# Binding a helix and loop on a RadC-like JAB domain

The binder covers a largely nonpolar surface of the target, a RadC-like JAB domain-containing protein from Pedobacter. One helix forms the middle of this surface, flanked by the loop leading into it and a loop near the C-terminus.

Target sequence: MYTSITPTAYLLHDTENFYYRSKNSLNRQYIPGNSYHTCKMAKEVIGPGQSGYWLMLFDGSGTLKHTQKMGAAGEGFGEIKNLLQTALQHQCLSMVLVSYTDGYYQANSTDLLYNIRLITAAYGISMVLLDHIVIEFDGYYSYRDNGLLTYLEN

Starting binder: SKLEELLKEMEKDSKELEGIIKLAQTDPEAAKKKADKAIEKAEKTAEKLLEEIVAGLASGKKKDRETAKKAFKELTKALFLIMIVKEIRDN

Modelled complex:
């Protein structure tokens, strides 16, 4: 039987330090259950007028350490081993996937399968996919908010 | 519904895969003999279930969306079990 470590439990371990950080420091902290904050952070670090497929990497304290474009519009996030290698290179064990769409986003079989494969591979080496955010023109979609991200939570 | 039928079939396939994993602990040759057919069946079920999950997530009915989310959890488990049984078959 698998032992589950959820992103929420992991990140809440540092809650005592939360009150002493600056507002800018809080803008770079993953906050469990707050996909709006995650989306806002992504837009700030990626910048205006961007598109494509991006990887956000967080350290053990839940602090954003690196953001990297993995593909242009239409190219996807690329091979899963490359995402995991990038996370290891930055000494990060937690990830958020971010992409952009011109229209209305709905979960689809390609993205669902990609998420499952990434979650499964990451679990085997103690890494976590925290969320998969798709930025829309006038909003966003969060896979975690929709209950479509993890099978290993207890 | 077809989603509910495939979910039940996936749960059954998962139980068979779990049985093969347990059997491999005591009789690896018997587990290997069962592996190919169990993998093939589970993969076919998984392909069909994924399509029905996407359809269910798009449903206007809350019950259908909740069933699709439950099916997603089972699909993810099944794909993990398939990977393990493939390793048993090949090693």
């Amino acid at each position: 039987m698998y032992t589950s470590i959820t992103p929420t439990a992991y990140l809440l371990h540092d809650t005592e330090n939360f009150y002493y950080r600056s507002k800018n420091s809080l803008n770079r902290q993953y906050i469990p259950g707050n996909s709006y904050h995650t989306c806002k952070m992504a837009k700030e670090v990626i910048g205006p007028g961007q598109s494509g497929y991006w990887l956000m990497l967080f350290d053990g304290s839940g602090t954003l350490k690196h953001t990297q474009k993995m593909g242009a519009a239409g190219e996807g996030f690329g091979e899963i081993k490359n995402l995991l290698q990038t996370a290891l290179q930055h000494q990060c064990l937690s990830m958020v996937l971010v992409s952009y769409t011109d229209g209305y986003y709905q979960a689809n079989s390609t993205d669902l399968l990609y998420n499952i494969r990434l979650i499964t591979a990451a679990y085997g080496i103690s890494m976590v996919l925290l969320d998969h955010i798709v930025i829309e023109f006038d909003g966003y979609y969060s896979y975690r908010d929709n209950g479509l991200l993890t099978y290993l939570e207890n | 519904s077809k989603l509910e039928e495939l979910l039940k079939e996936m749960e059954k396939d998962s139980k068979e895969l779990e049985g093969i994993i347990k059997l491999a602990q005591t009789d690896p040759e018997a587990a290997k003999k069962k592996a190919d057919k169990a993998i093939e069946k589970a993969e076919k079920t998984a392909e069909k279930l994924l399509e029905e999950i996407v359809a269910g997530l798009a449903s206007g009915k809350k019950k259908d969306r909740e069933t699709a989310k439950k099916a997603f959890k089972e699909l993810t488990k099944a794909l993990f079990l398939i990977m393990i049984v493939k390793e048993i078959r090949d090693n």

Nothing here is measured in a lab: structures and outcomes alike are computer predictions.

The design is a 91-residue minibinder that meets the target with its second and third helices; every residue numbered above 100 belongs to the target. Each step alters the reference, meaning the best design so far, and is compared with it.

## Along the target helix and its flanks

Step 1 makes Leu75→Phe/Leu79→Ile in binder helix 3, where both leucines rest on target Ile116. The predicted effect on binding is negative. The variant has no reliable placement, so contacts cannot say which change is responsible.

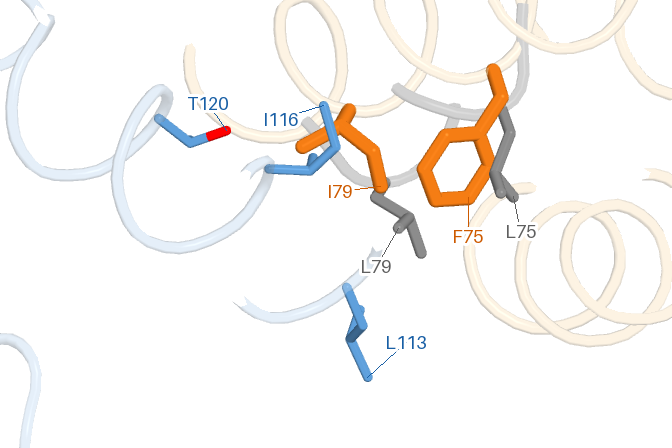
Leu75→Phe/Leu79→Ile beside target Leu113, Ile116 and Thr120, with old side chains gray, new ones orange and target residues blue. The close-ups each come from a single predicted structure, whose polar contacts are dashed; some don't hold up in repeat predictions, and the text doesn't count them.

Step 2, Leu50→Ser/Leu75→Phe, replaces a helix 2 leucine lying against target Ser109 and Leu112, along with one on Ile116. The modelled grip loosens, and the pose is uncertain. Phe75 is common to both steps, so its ring may be too bulky, though serine also removes nonpolar surface.

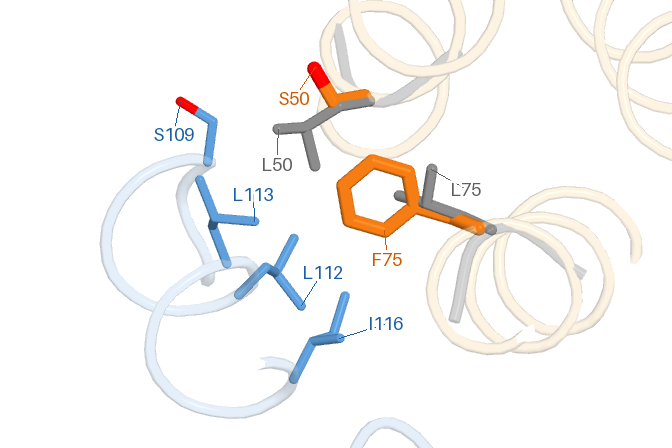
Leu50→Ser/Leu75→Phe overlaid on the reference pose, near target Ser109, Leu112 and Ile116.

In step 3, Leu50→Tyr/Leu57→Asp alters the contact with Ser109 and Leu112 and another with Leu148 in the target's C-terminal loop. The prediction is unfavorable, with no dependable geometry. Crowding by tyrosine and a carboxylate beside a leucine are both plausible costs.

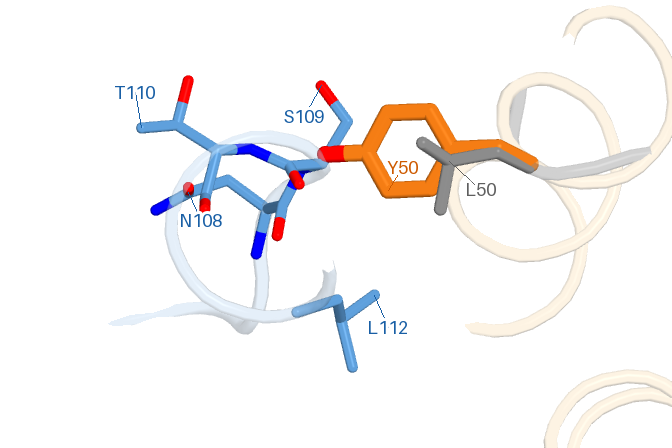
Leu50→Tyr overlaid on the reference pose, near target Asn108, Ser109 and Leu112.

Step 4 is Leu50→Asn/Lys73→Ser. Leu50 sits on Ser109 and Leu112, while Lys73 only grazes Thr150 and Tyr151. The computed hold is looser. No clear pose emerges, but a polar amide may be a poor neighbor for Leu112.

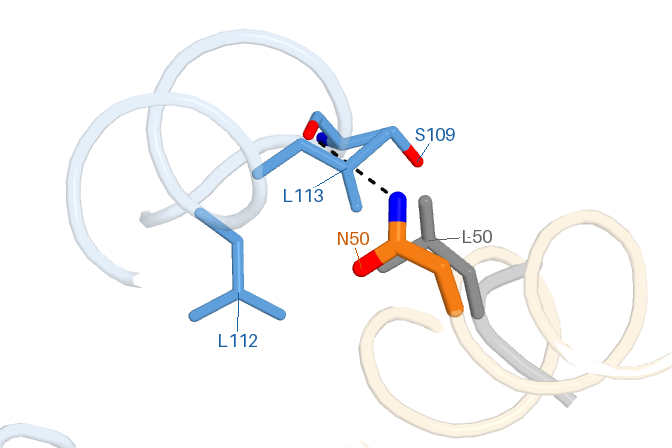
Leu50→Asn beside target Ser109, Leu112 and Leu113.

Step 5, Leu57→Lys/Thr76→Gln, replaces the leucine on Leu148 and a helix 3 threonine touching Ile116 and Tyr151. The expected effect on binding is negative. Both new side chains are long and polar, but without a trustworthy structure the cause stays open.

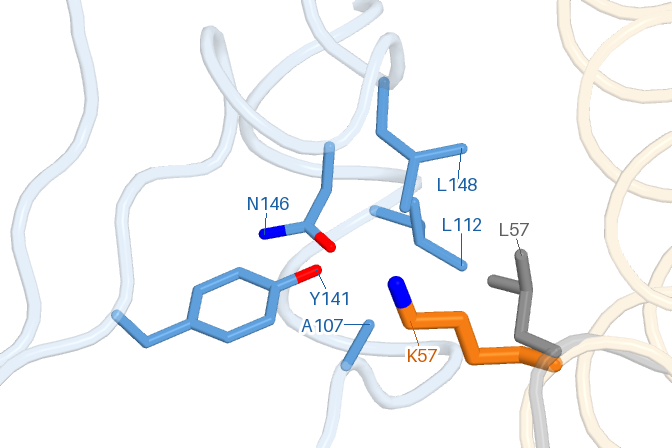
Leu57→Lys overlaid on the reference pose, near target Leu112, Asn146 and Leu148.

In step 6, the binder is altered by Val54→Tyr/Lys77→Asp. Val54, in helix 2, meets Asn108 and Ser109; Lys77 has no lasting target contact. The predicted grip weakens, and the binder's position is unclear. The ring may not fit at the start of the target helix, though the charge reversal could also matter.

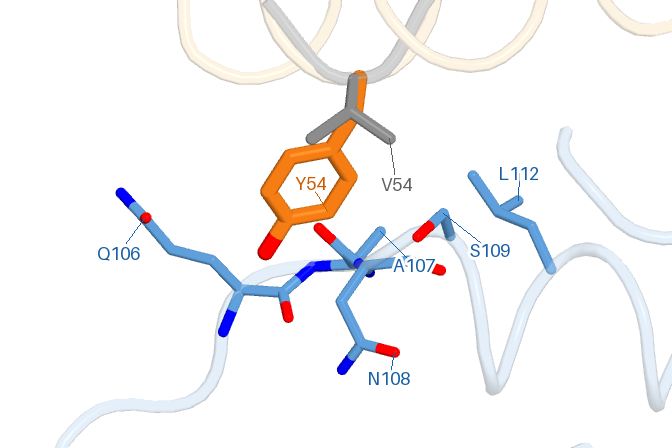
Val54→Tyr overlaid on the reference pose, near target Ala107, Asn108 and Ser109.

Step 7 makes Leu50→Tyr alone, at the contact with Ser109 and Leu112. The computed effect is unfavorable. The pose is again unresolved, but tyrosine is enough to cause a loss, probably because it is too large here.

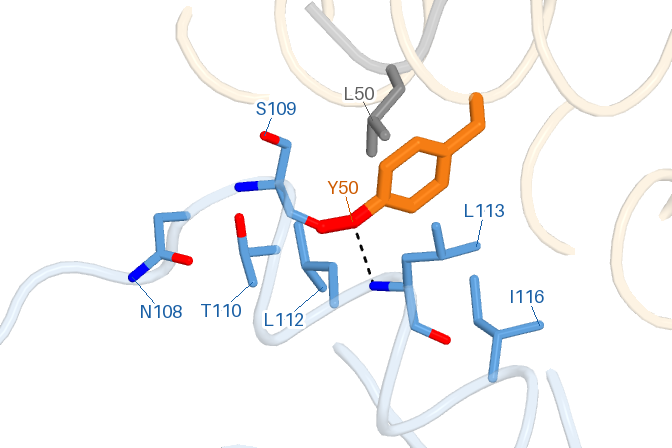
Leu50→Tyr among target Ser109, Leu112, Leu113 and Ile116.

Step 8, Val54→Asn/Met83→Leu, changes the valine on Asn108 and Ser109 and a helix 3 methionine on Thr120. The modelled hold slackens, leaving no credible contacts to inspect. Together with step 6, this may indicate a preference for a compact nonpolar residue at 54, although neither step isolates it.

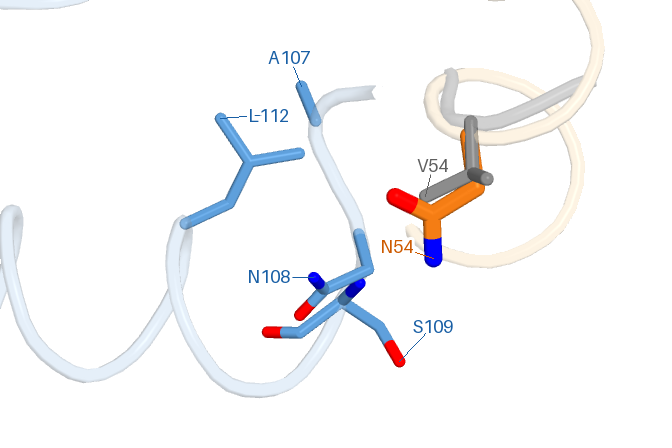
Val54→Asn overlaid on the reference pose, near target Asn108, Ser109 and Leu112.

Step 9, Leu50→Phe/Leu57→Tyr, puts rings where one leucine meets Ser109 and Leu112 and the other meets Leu148. The predicted effect is negative, so the starting design remains the reference. No firm placement is found; the added bulk may hold helix 2 away from the target.

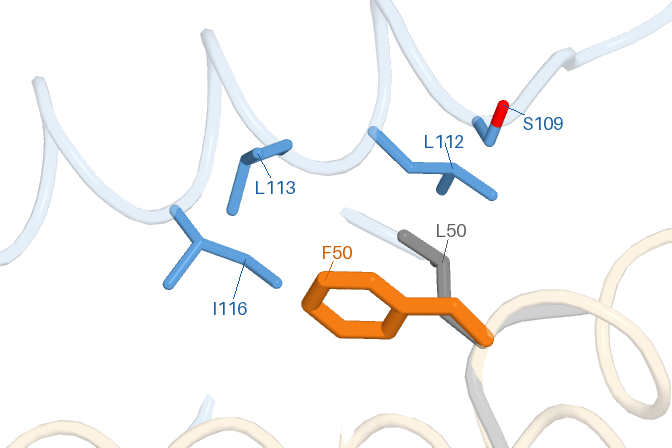
Leu50→Phe overlaid on the reference pose, near target Ser109, Leu112 and Leu113.

## Between the target helix and the C-terminal loop

Step 10 makes Leu57→Ala/Phe72→Leu. Both old residues touch Leu148, and Phe72, in helix 3, also reaches Leu112, Ile116 and Leu149. The predicted grip tightens greatly, and this variant becomes the reference.

Ala57 still touches Leu148. Leu72 keeps Leu112, Ile116 and Leu148 and trades Leu149 for Thr150. Binder Thr76 gains Leu152, while Lys69 gives up a hydrogen bond to the Asn146 backbone and leans on Gly147. Smaller nonpolar side chains probably let the binder settle against the loop, but the credit belongs to the pair.

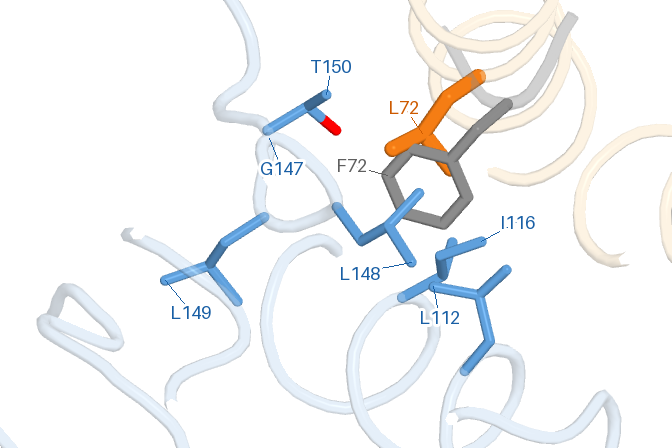
Phe72→Leu among target Leu112, Ile116, Leu148, Leu149 and Thr150.

Step 11 makes Leu79→Ile alone, at a contact with Ile116. The computed effect on binding is favorable, and the change is carried forward. Ile79 keeps Ile116 and adds Thr120, so branching nearer the backbone seems to suit this stretch of helix. That casts suspicion on Phe75 in step 1, although the surrounding design differs.

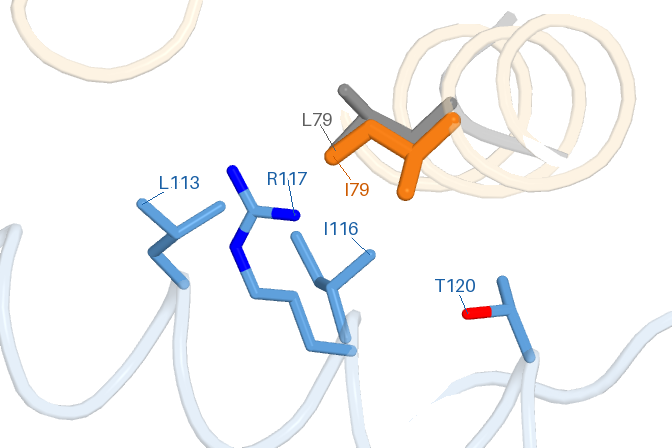
Leu79→Ile beside target Ile116, Arg117 and Thr120.

Step 12 is Met83→Ser, at a residue that now only brushes Thr120 and Ala121. The expected hold is neither tighter nor looser, and the reference keeps methionine. Ser83 makes no persistent contact, suggesting that this edge position contributes little.

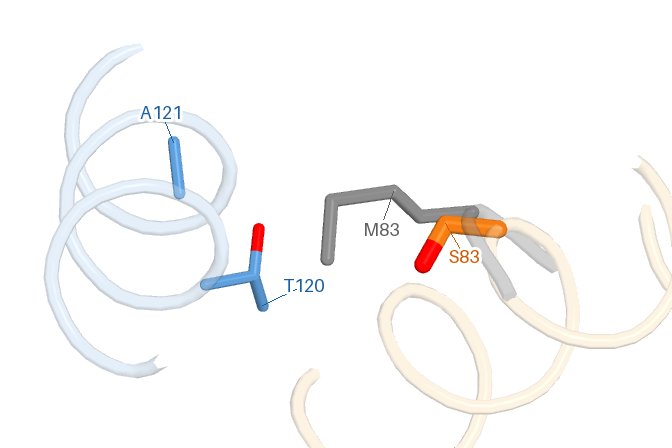
Met83→Ser beside target Thr120 and Ala121.

Step 13, Ala57→Glu/Thr76→Gln, replaces the alanine on Leu148 and the threonine nestled among Ile116, Thr150 and Leu152. The predicted effect is strongly negative.

Glu57 still touches Leu148. Gln76 retains the threonine's partners, adds Tyr151 and hydrogen-bonds to the Thr150 backbone, but binder Phe80 loses Tyr123. Added contacts need not mean a better fit: glutamine may displace its neighbors, or glutamate may be costly against a nonpolar surface.

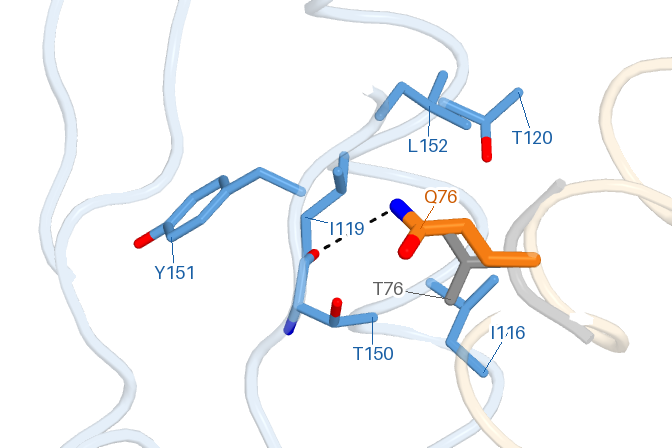
Thr76→Gln among target Ile116, Thr150, Tyr151 and Leu152.

In step 14, Thr76→Asp/Phe80→Thr alters that same threonine and the ring one turn along, which covers Thr120, Tyr123 and Leu152. The modelled grip loosens sharply, with no reliable pose. Burying a charge near Ile116 and removing a broad aromatic contact could each explain it.

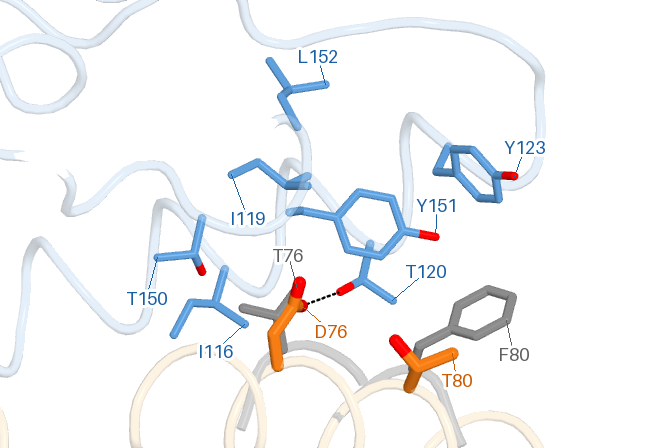
Thr76→Asp/Phe80→Thr near target Ile116, Thr120, Tyr123 and Leu152.

## The face of binder helix 2

Step 15 makes Ile39→Leu/Leu50→Ala. Ile39 has no regular target partner, while Leu50 now lies on Ser109, Leu112 and Leu113. The prediction is favorable, and both changes enter the reference.

Leu39 stays out of the interface, and Ala50 keeps Ser109 and Leu113. Binder Ile53 picks up Leu112, Val54 exchanges Ser109 for Ala107, Glu51 goes from hydrogen-bonding with Ser109 to resting against it, and Lys69 leaves Gly147. Alanine plausibly gives helix 2 room to repack, though its effect is not separated from that of Leu39.

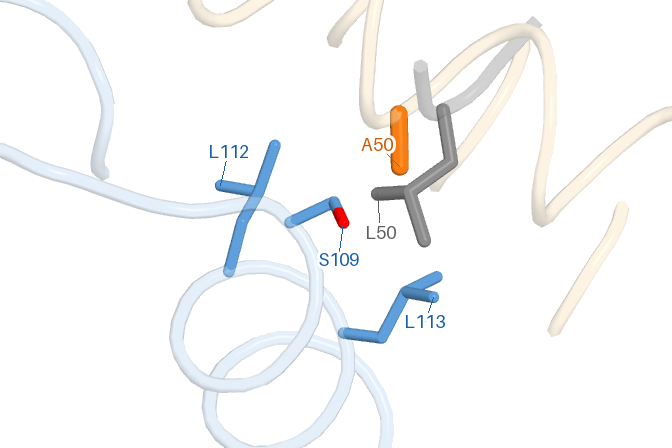
Leu50→Ala beside target Ser109, Leu112 and Leu113.

Step 16 is Ala57→Val/Lys77→Ile, where alanine touches Leu148 and lysine skims Leu152. The computed hold is about the same, and the reference stands. Both contacts persist as they were, so the extra nonpolar surface apparently finds little to cover.

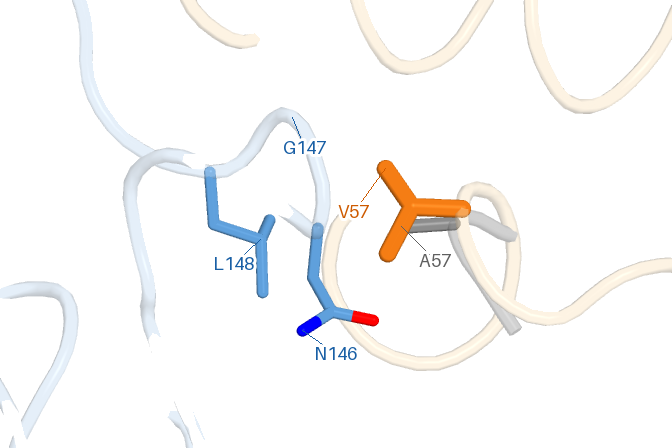
Ala57→Val beside target Asn146, Gly147 and Leu148.

Step 17, Lys12→Glu/Ala57→Lys, changes a helix 1 residue with no stable target contact and the alanine on Leu148. The predicted effect is neutral, and neither change is kept. Glu12 remains uninvolved, while Lys57 touches Leu148 and hydrogen-bonds to the Gly147 backbone, perhaps gaining only enough to pay for ordering a flexible chain. This tolerance makes Gln76 the likelier problem in step 5, albeit in a different background.

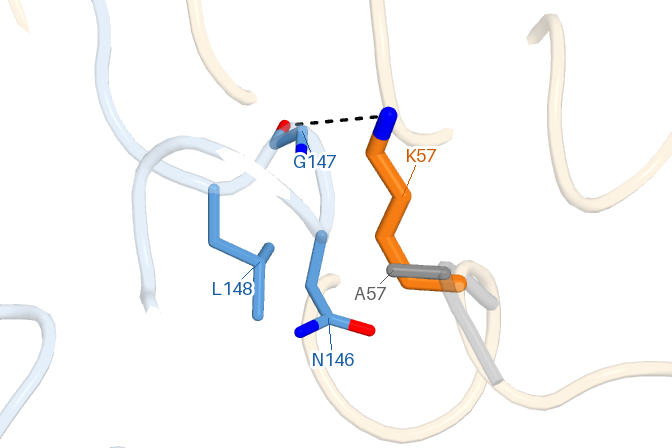
Ala57→Lys beside target Asn146, Gly147 and Leu148.

## The whole interface

The best design comes from step 15. It carries Ile39→Leu/Leu50→Ala/Leu57→Ala/Phe72→Leu/Leu79→Ile, has a confidently modelled interface and is predicted to bind far better than the start.

Final binder: SKLEELLKEMEKDSKELEGIIKLAQTDPEAAKKKADKALEKAEKTAEKLAEEIVAGAASGKKKDRETAKKALKELTKAIFLIMIVKEIRDN

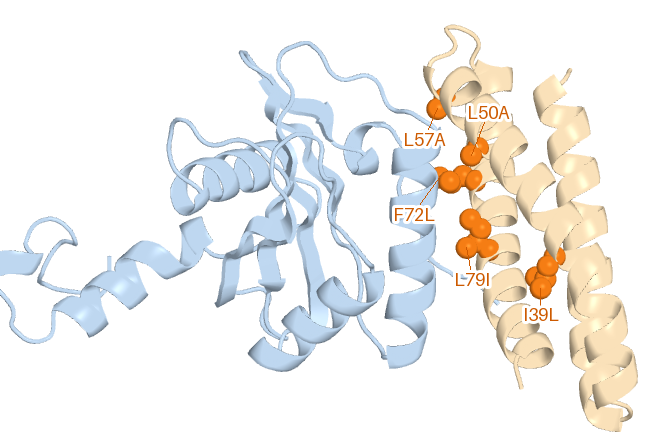
The final complex, with the target pale blue, the binder pale orange and side chains that differ from the start as orange spheres.

On binder helix 2, the predictions favor a low, mostly nonpolar face: alanine at 50 against target Ser109 and Leu113, Ile53 and Val54 over Leu112, and alanine at 57 against Leu148, where valine and lysine are also tolerated.

On helix 3, they favor medium aliphatic side chains: Leu72 bridging Leu112 and the C-terminal loop, with Leu75 and Ile79 around Ile116. A compact Thr76 and an aromatic Phe80 link the target helix to Leu152, while positions 77 and 83 appear more permissive.

The clearest thing to avoid is tyrosine at 50. On the weaker evidence of paired changes, the predictions also disfavor rings at 50, 54, 57, 72 and 75, polar replacements at 50 and 54, acids at 57 and 76, glutamine at 76, and loss of the ring at 80.